# Side-chain replacements in a minibinder against the bacterial UPF0102 protein AKJ08_1667

Target sequence: MSRAPARPSERRARGLAAEARAAAWLEEQGWEILDRNHVCRRGEVDIVASKGDTLVFVEVRSRTGTGFGHPLESISFRKRRRVIAAATDWAVRANLLNQRFIRFDVITVIDRGEGEDELHWIEGAFDAEGAC

Starting minibinder, 69 residues: RLYSKEEIAAIFVDNFLTWNKENGELPPVNEPMYEMAKEAVKSGLLSPEMQKEAEKFIKEQEKLLKALQ

Structure prediction before any mutation:
Amino acid sequence: MSRAPARPSERRARGLAAEARAAAWLEEQGWEILDRNHVCRRGEVDIVASKGDTLVFVEVRSRTGTGFGHPLESISFRKRRRVIAAATDWAVRANLLNQRFIRFDVITVIDRGEGEDELHWIEGAFDAEGAC
Amino acid sequence: RLYSKEEIAAIFVDNFLTWNKENGELPPVNEPMYEMAKEAVKSGLLSPEMQKEAEKFIKEQEKLLKALQ
């Protein structure tokens, strides 16, 4: 059976599964999930979480263990701009004043198939200053 | 790295105003962004160019907010 490249609905389903895995893992690490899949006209961010005085905006990347994976690399300029725009929108709606510190993270989930996965969490994965 | 609230207010305001300028859009009334812009201006962390843009935005928001009274 030969399948066409993944359709948008299939990629979205895999992305949502990776996001759920990342969110569950963050909760295991003591983080409270404040929002997921925040989307605005200017961009999107996958997870917003807090722990103590720190608020983190997390981009989740999904890869498969049977496909060609990319090495872990910095987030592109355009992607950083989109995450910062979504974070800005979230902050406007949710009042950031409750936390003293903010960070931008990346979590990569590598799907090994059959319910197995590998998770890589990069704290402070990118800076915001160059994304404007 | 980890950002303070003052730093992030400046970053978020810069992001918002830069997007509006690049897209030729006039921002509507946005009271939370107006409050954040005031914090960003007060912080001293904006570039001179963005400081002027933020101050312009603040003045326009005050005018729009008064018109709603």

The site on AKJ08_1667 combined a helical face bearing Ile84, Ala87, Thr88, Ala91 and Val92 with a strand from Phe101 to Phe104. Arg41, Arg42 and Glu129 added charge to this largely nonpolar surface. The starting binder paired its Tyr3 backbone with the strand, rested Ile8 and Phe12 of its first helix on the strand and helical face respectively, and brought its second helix against target Ala91 and Val92.

All structures were predicted, and every binding outcome was inferred from them rather than measured.

## Ile8Thr/Pro32Val

The Ile8Thr/Pro32Val design was predicted to bind far better than the start, and was carried forward. Thr8 gave up contact with target Phe104 but still touched Ile102 and added a hydrogen bond to the Arg100 backbone, which binder Lys5 ceased to bond. In the second helix, Val32 reached target Asn95 as well as Val92. Binder Phe12 also gained contacts with target Phe57 and Ile102, suggesting a better-seated first helix, although neither replacement could be credited alone.

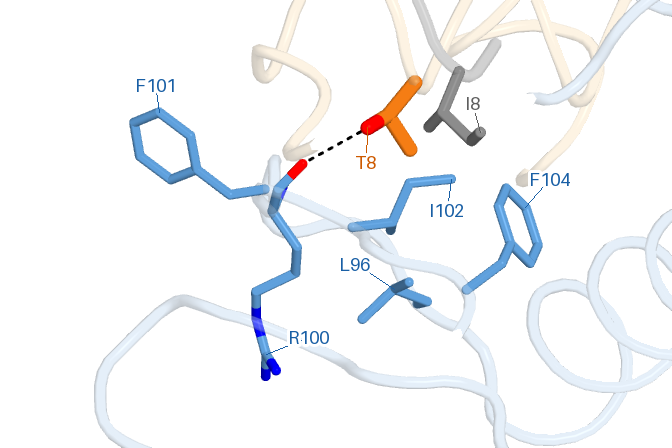
Ile8Thr beside target Arg100, Ile102 and Phe104, with the old side chain gray, the new one orange and target residues blue. These views use one predicted model apiece and draw its polar contacts as dashes; the description keeps to bonds found in a majority of the models.

## Asn15Ser

Asn15Ser was expected to help and was retained. In the first helix, asparagine had lain against target Ile84 and Ala85 and hydrogen-bonded to Thr88, whereas serine only grazed them. Losing these contacts did not explain the gain, though a smaller residue may have eased crowding.

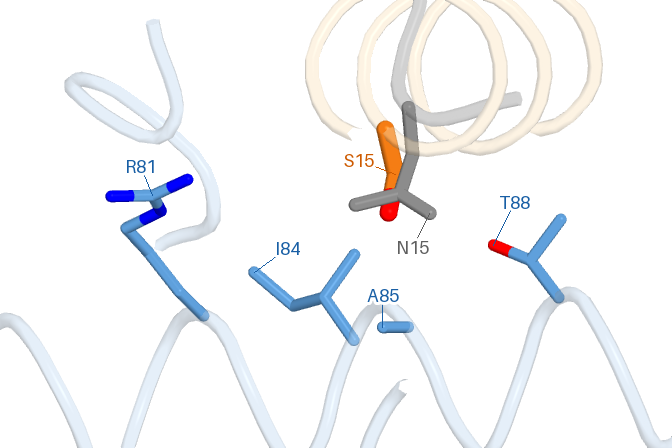
Asn15Ser near target Ile84, Ala85 and Thr88.

## Pro28Glu/Met36Tyr/Glu39Leu

Pro28Glu/Met36Tyr/Glu39Leu outperformed the best design so far in silico, and all three replacements were kept. Met36 in the second helix had merely brushed target Ala91, Leu96 and Gln99, while tyrosine, with its long reach and hydroxyl tip, hydrogen-bonded to the Leu96 backbone. Binder positions 28 and 39 had no lasting target contact before or after, making Tyr36 a plausible but unproven source of the gain.

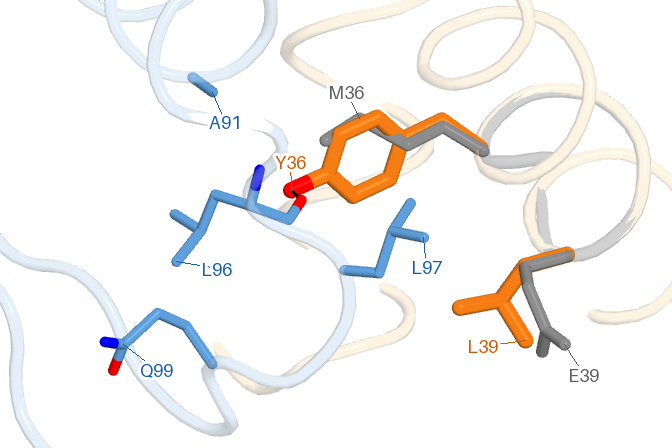
Met36Tyr and Glu39Leu with target Ala91, Leu96 and Gln99.

## Val32Leu/Tyr36Asn

With Val32Leu/Tyr36Asn, predicted binding was far worse, and the pair was discarded. Though larger than valine, Leu32 scarcely met target Val92, Asn95 and Leu97. Asn36 traded the bond to target Leu96 for one to Asn98 and contact with Leu97. Binder Phe12 and Met33 lost target Phe57 and Val92 respectively, so the disturbance apparently reached both helices.

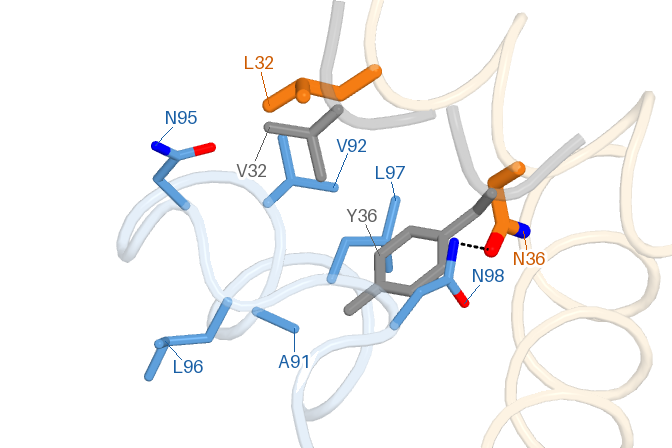
Val32Leu and Tyr36Asn beside target Val92 and Asn95 to Asn98.

## Ser4Gly/Thr8Asp/Phe12Tyr

Ser4Gly/Thr8Asp/Phe12Tyr was expected to hurt greatly and was dropped. The binder could not be placed reliably. Ser4 had been peripheral, but Thr8 had touched target Ile102, and Phe12 had nestled among target Phe57, Ala87, Thr88, Ala91 and Ile102. Burying a carboxylate and a ring hydroxyl there may have been costly.

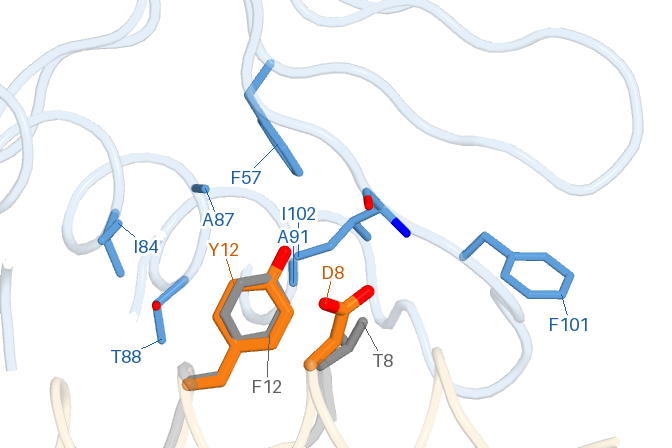
Phe12Tyr and Thr8Asp laid onto the earlier design's pose, near target Phe57, Ala91 and Ile102.

## Arg1Lys

Arg1Lys left predicted binding essentially unchanged and was not adopted. The terminal arginine's salt bridge to target Glu129 gave way to glancing contacts, suggesting that this bridge contributed little.

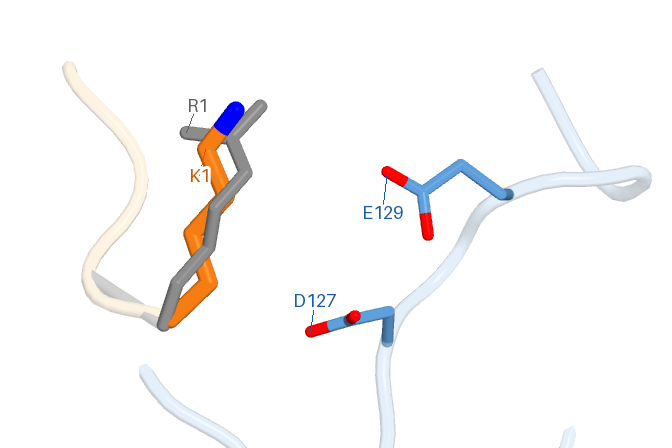
Arg1Lys near target Asp127 and Glu129.

## Tyr3Gln

The Tyr3Gln design badly underperformed in silico and was rejected. Tyrosine had lain against target Ile102, Phe104, Ala128 and Glu129, hydrogen-bonding to Asp127, Glu129 and the Ala128 backbone. Glutamine preserved only the backbone pairing and contact with target Ile102, and binder Phe12 lost target Phe57. Backbone pairing thus seemed insufficient without the aromatic side chain.

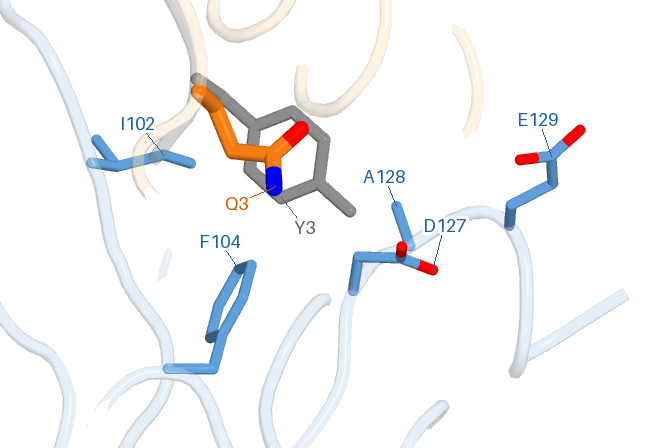
Tyr3Gln among target Ile102, Phe104 and Asp127 to Glu129.

## Arg1Lys/Glu25Lys

Arg1Lys/Glu25Lys was predicted to bind about as well as the best design so far, which stayed in place. Salt bridges to target Glu129 and Arg41 both disappeared. Even reversing the charge at binder loop position 25 was tolerated, perhaps because water competes well for exposed charges.

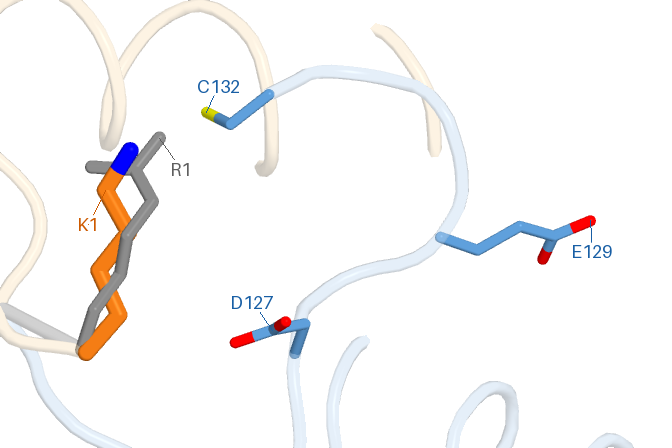
Arg1Lys with target Asp127, Glu129 and Cys132.

## Glu6Lys/Thr8Phe/Ser15Asp

Glu6Lys/Thr8Phe/Ser15Asp was expected neither to help nor to hurt, and was not kept. Position 6 remained off the interface, while Phe8 reached target Gln99 and Phe101 in addition to Ile102. Asp15 formed a salt bridge with target Arg42, bonded to Thr88 and met Ile84 and Ala85. Losses elsewhere, including binder Phe12's contact with target Phe57, may have offset these additions.

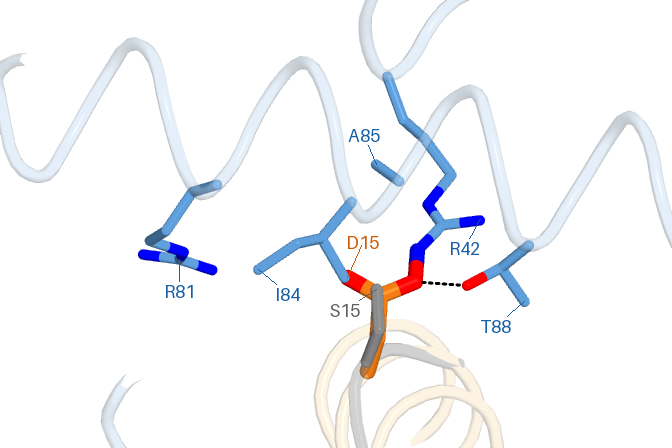
Ser15Asp near target Arg42, Ile84 and Thr88.

## Glu25Phe/Tyr36Asp

The Glu25Phe/Tyr36Asp design was predicted to bind worse and was set aside. Phe25 could not maintain the salt bridge to target Arg41, and the short Asp36 bonded to target Gln99 instead of the Leu96 backbone. Since that bridge had earlier seemed dispensable, position 36 was the likelier cause.

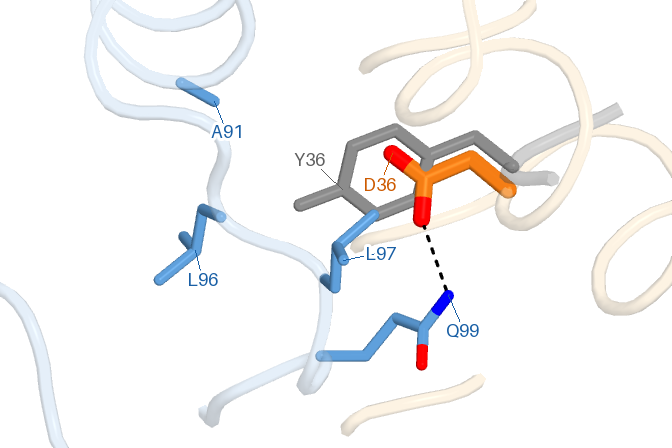
Tyr36Asp beside target Leu96 and Gln99.

## Arg1Lys/Thr8Ile/Ser15Ile

Arg1Lys/Thr8Ile/Ser15Ile underperformed by a wide margin in silico and was abandoned. No dependable binding arrangement emerged, so new contacts could not be assessed. Because Arg1Lys alone had been neutral, suspicion fell on the two isoleucines, each replacing a small hydroxyl-bearing residue in the first helix.

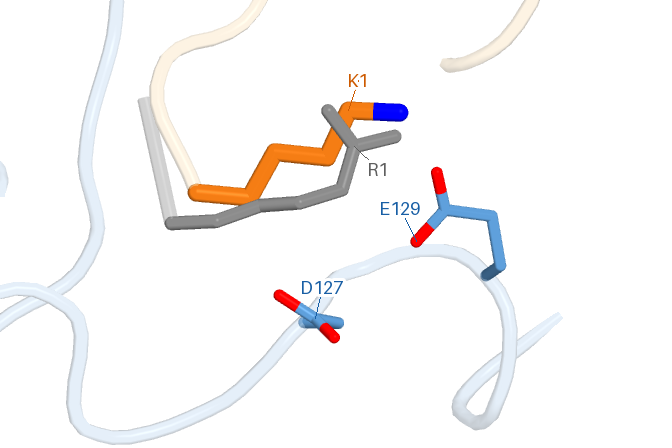
Arg1Lys beside target Asp127 and Glu129.

## Phe16Val

Phe16Val made no appreciable difference to predicted binding and was not retained. Both side chains only skimmed target Arg42 and Thr88, so this first-helix position apparently needed no ring. Binder Ser15 gained a hydrogen bond to target Arg42, while a few other contacts lapsed, including that of binder Phe12 with target Phe57.

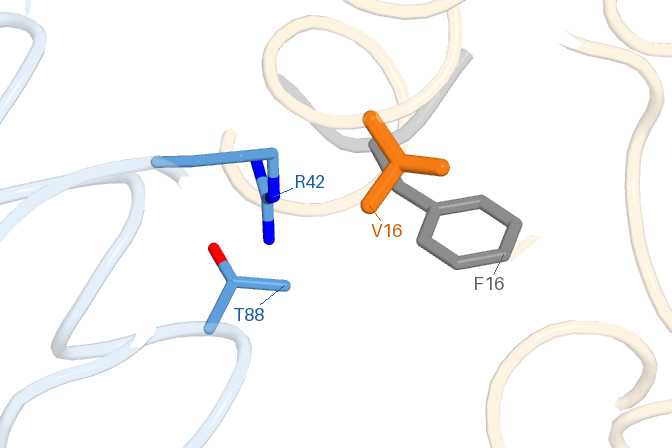
Phe16Val near target Arg42 and Thr88.

## Ser15Arg

Ser15Arg was expected to hurt severely and was rejected. Where serine had made only light contact, arginine pressed on target Ile84 and brought its positive charge near Arg81. Repulsion, possibly compounded by bulk, was the likely explanation.

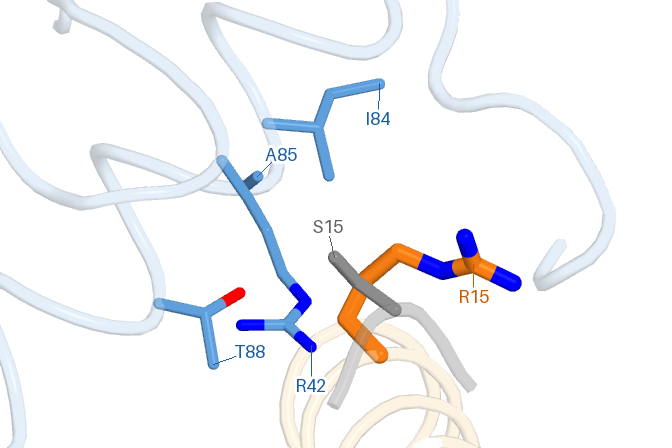
Ser15Arg with target Arg42, Ile84, Ala85 and Thr88.

## Leu2Ile/Lys5Glu/Glu22Lys

Predicted binding fell sharply with Leu2Ile/Lys5Glu/Glu22Lys, which was dropped. The complex could not be modelled with confidence. Previously, binder Leu2 and Lys5 had touched target Phe101 and Arg100, and binder Glu22 had formed a salt bridge with target Arg81. Lys22 might have turned that attraction into repulsion, but the three effects could not be separated.

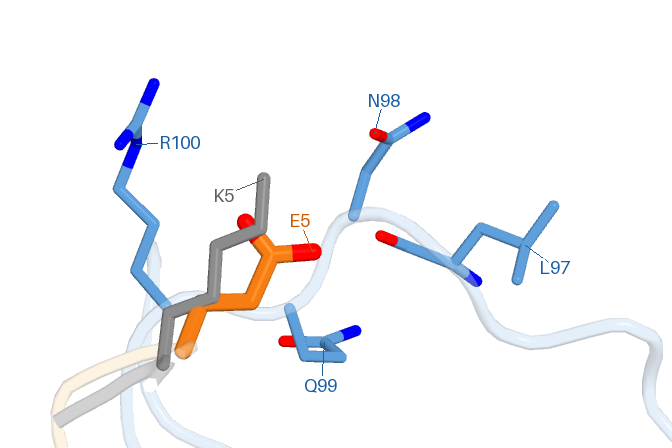
Lys5Glu laid onto the earlier design's pose, beside target Leu97 to Arg100.

## Met50Lys

The Met50Lys design roughly matched the best design so far in silico and was not adopted. Neither side chain at this third-helix position made lasting contact with the target.

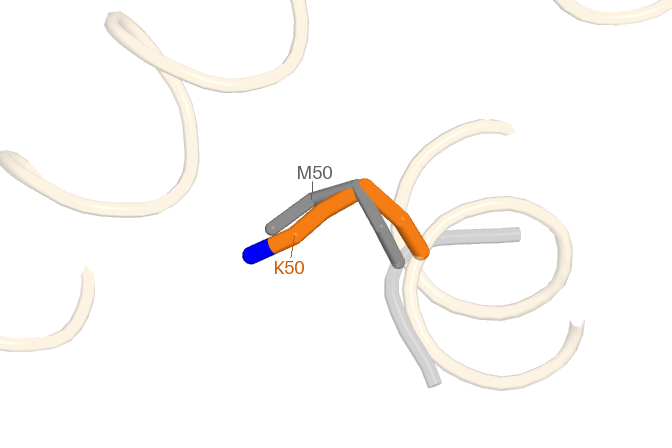
Met50Lys, with no target residue close enough to be drawn.

## Thr8Ile/Tyr36Met/Leu46Phe

Thr8Ile/Tyr36Met/Leu46Phe was predicted to bind much worse and was discarded. Ile8 touched target Phe101 as well as Ile102, but Met36 lost the hydrogen bond to target Leu96, and binder Lys5 left target Arg100. Loop position 46 stayed off the interface. Undoing two earlier replacements probably caused the decline, although an effect of Phe46 on the fold remained possible.

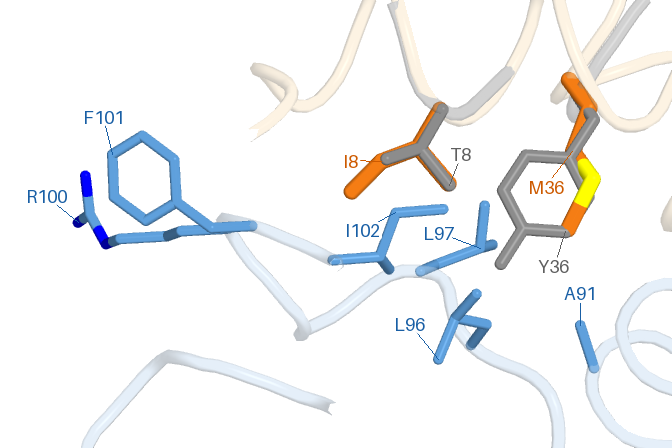
Thr8Ile and Tyr36Met with target Leu96, Arg100, Phe101 and Ile102.

## Tyr3Arg/Lys5Phe/Glu22Asp

In silico, Tyr3Arg/Lys5Phe/Glu22Asp greatly underperformed, and it was not kept. Arg3 retained none of tyrosine's contacts, and the shorter Asp22 lost the bridge to target Arg81. Position 5 moved from target Arg100 to Asp127, and binder Ile11 from target Ala128 to Ile84, suggesting that the whole binder had shifted.

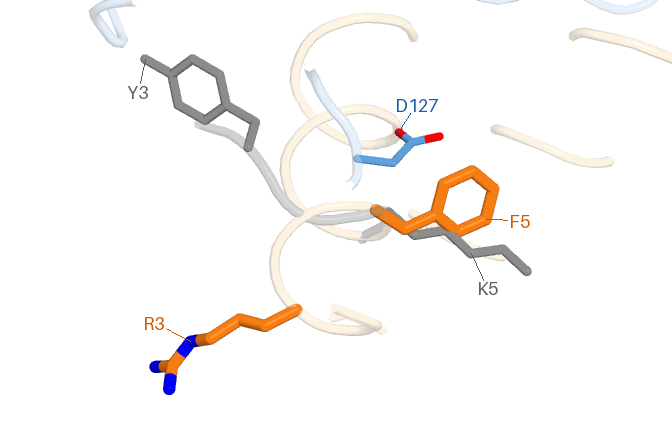
Tyr3Arg and Lys5Phe with target Asp127, the old binder laid onto the new pose.

## Leu2Gln/Ile11Thr

Leu2Gln/Ile11Thr was expected to hurt heavily and was rejected. Gln2 kept leucine's contact with target Phe101 and added a hydrogen bond to Thr54. In the first helix, Thr11 met target Ile84 instead of Ala128. Losing that nonpolar contact may have outweighed the new bond, though neither replacement was tested alone.

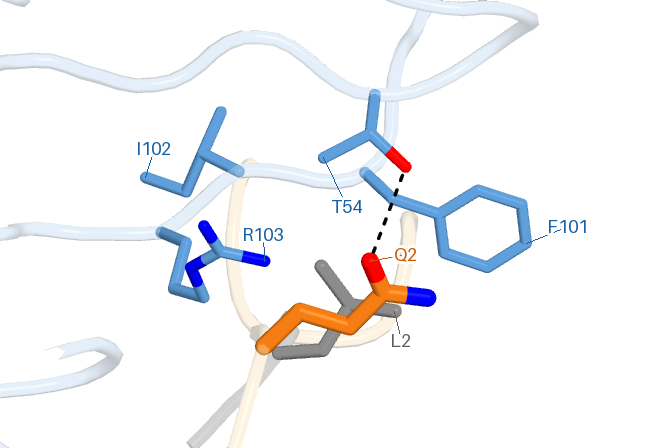
Leu2Gln near target Thr54, Phe101 and Arg103.

## Arg1Lys/Ser4Asn/Met33Leu

Arg1Lys/Ser4Asn/Met33Leu was predicted to be about neutral and was not carried forward. Lys1 again lost the bridge to target Glu129, while Asn4 met target Phe101 more firmly than serine had. Leu33 kept target Val92 but not Thr88, suggesting that another nonpolar residue could serve there.

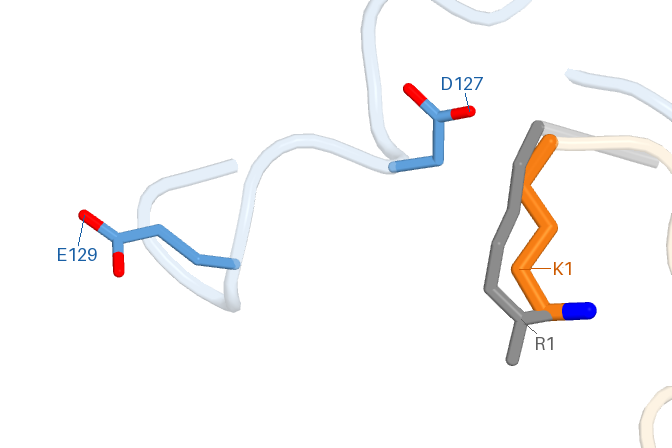
Arg1Lys alongside target Asp127 and Glu129.

## Ile8Thr/Asn15Ser/Pro28Glu/Pro32Val/Met36Tyr/Glu39Leu

The best design overall combined these six replacements. Its interface was confidently modelled, and it was predicted to bind far better than the start.

Final sequence: RLYSKEETAAIFVDSFLTWNKENGELPEVNEVMYEYAKLAVKSGLLSPEMQKEAEKFIKEQEKLLKALQ

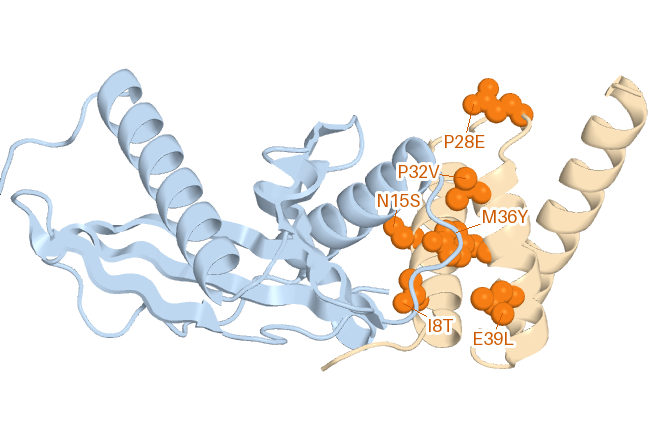
The final complex, with the target pale blue, the binder pale orange and side chains that differ from the start as orange spheres.

The predictions favored a binder with Tyr3 joining the target strand to the Asp127–Glu129 segment, and with a small serine at position 15. Evidence from combined replacements also supported an aromatic, nonpolar Phe12 between the target helix and strand, a nonpolar Ile11 against target Ala128, and an acidic Glu22 near target Arg81. Threonine was favored over isoleucine at binder position 8, although phenylalanine was tolerated in one combination. On the second helix, the preferred residues were a compact Val32 and a Tyr36 long enough to bond to the target Leu96 backbone.

The clearest changes to avoid were glutamine at binder position 3 and arginine at 15. Designs that added polarity at 11 or 12, shortened residue 36 or reversed the charges at 5 and 22 also fared poorly in silico, while positions 1, 16 and 50 tolerated the single replacements tried.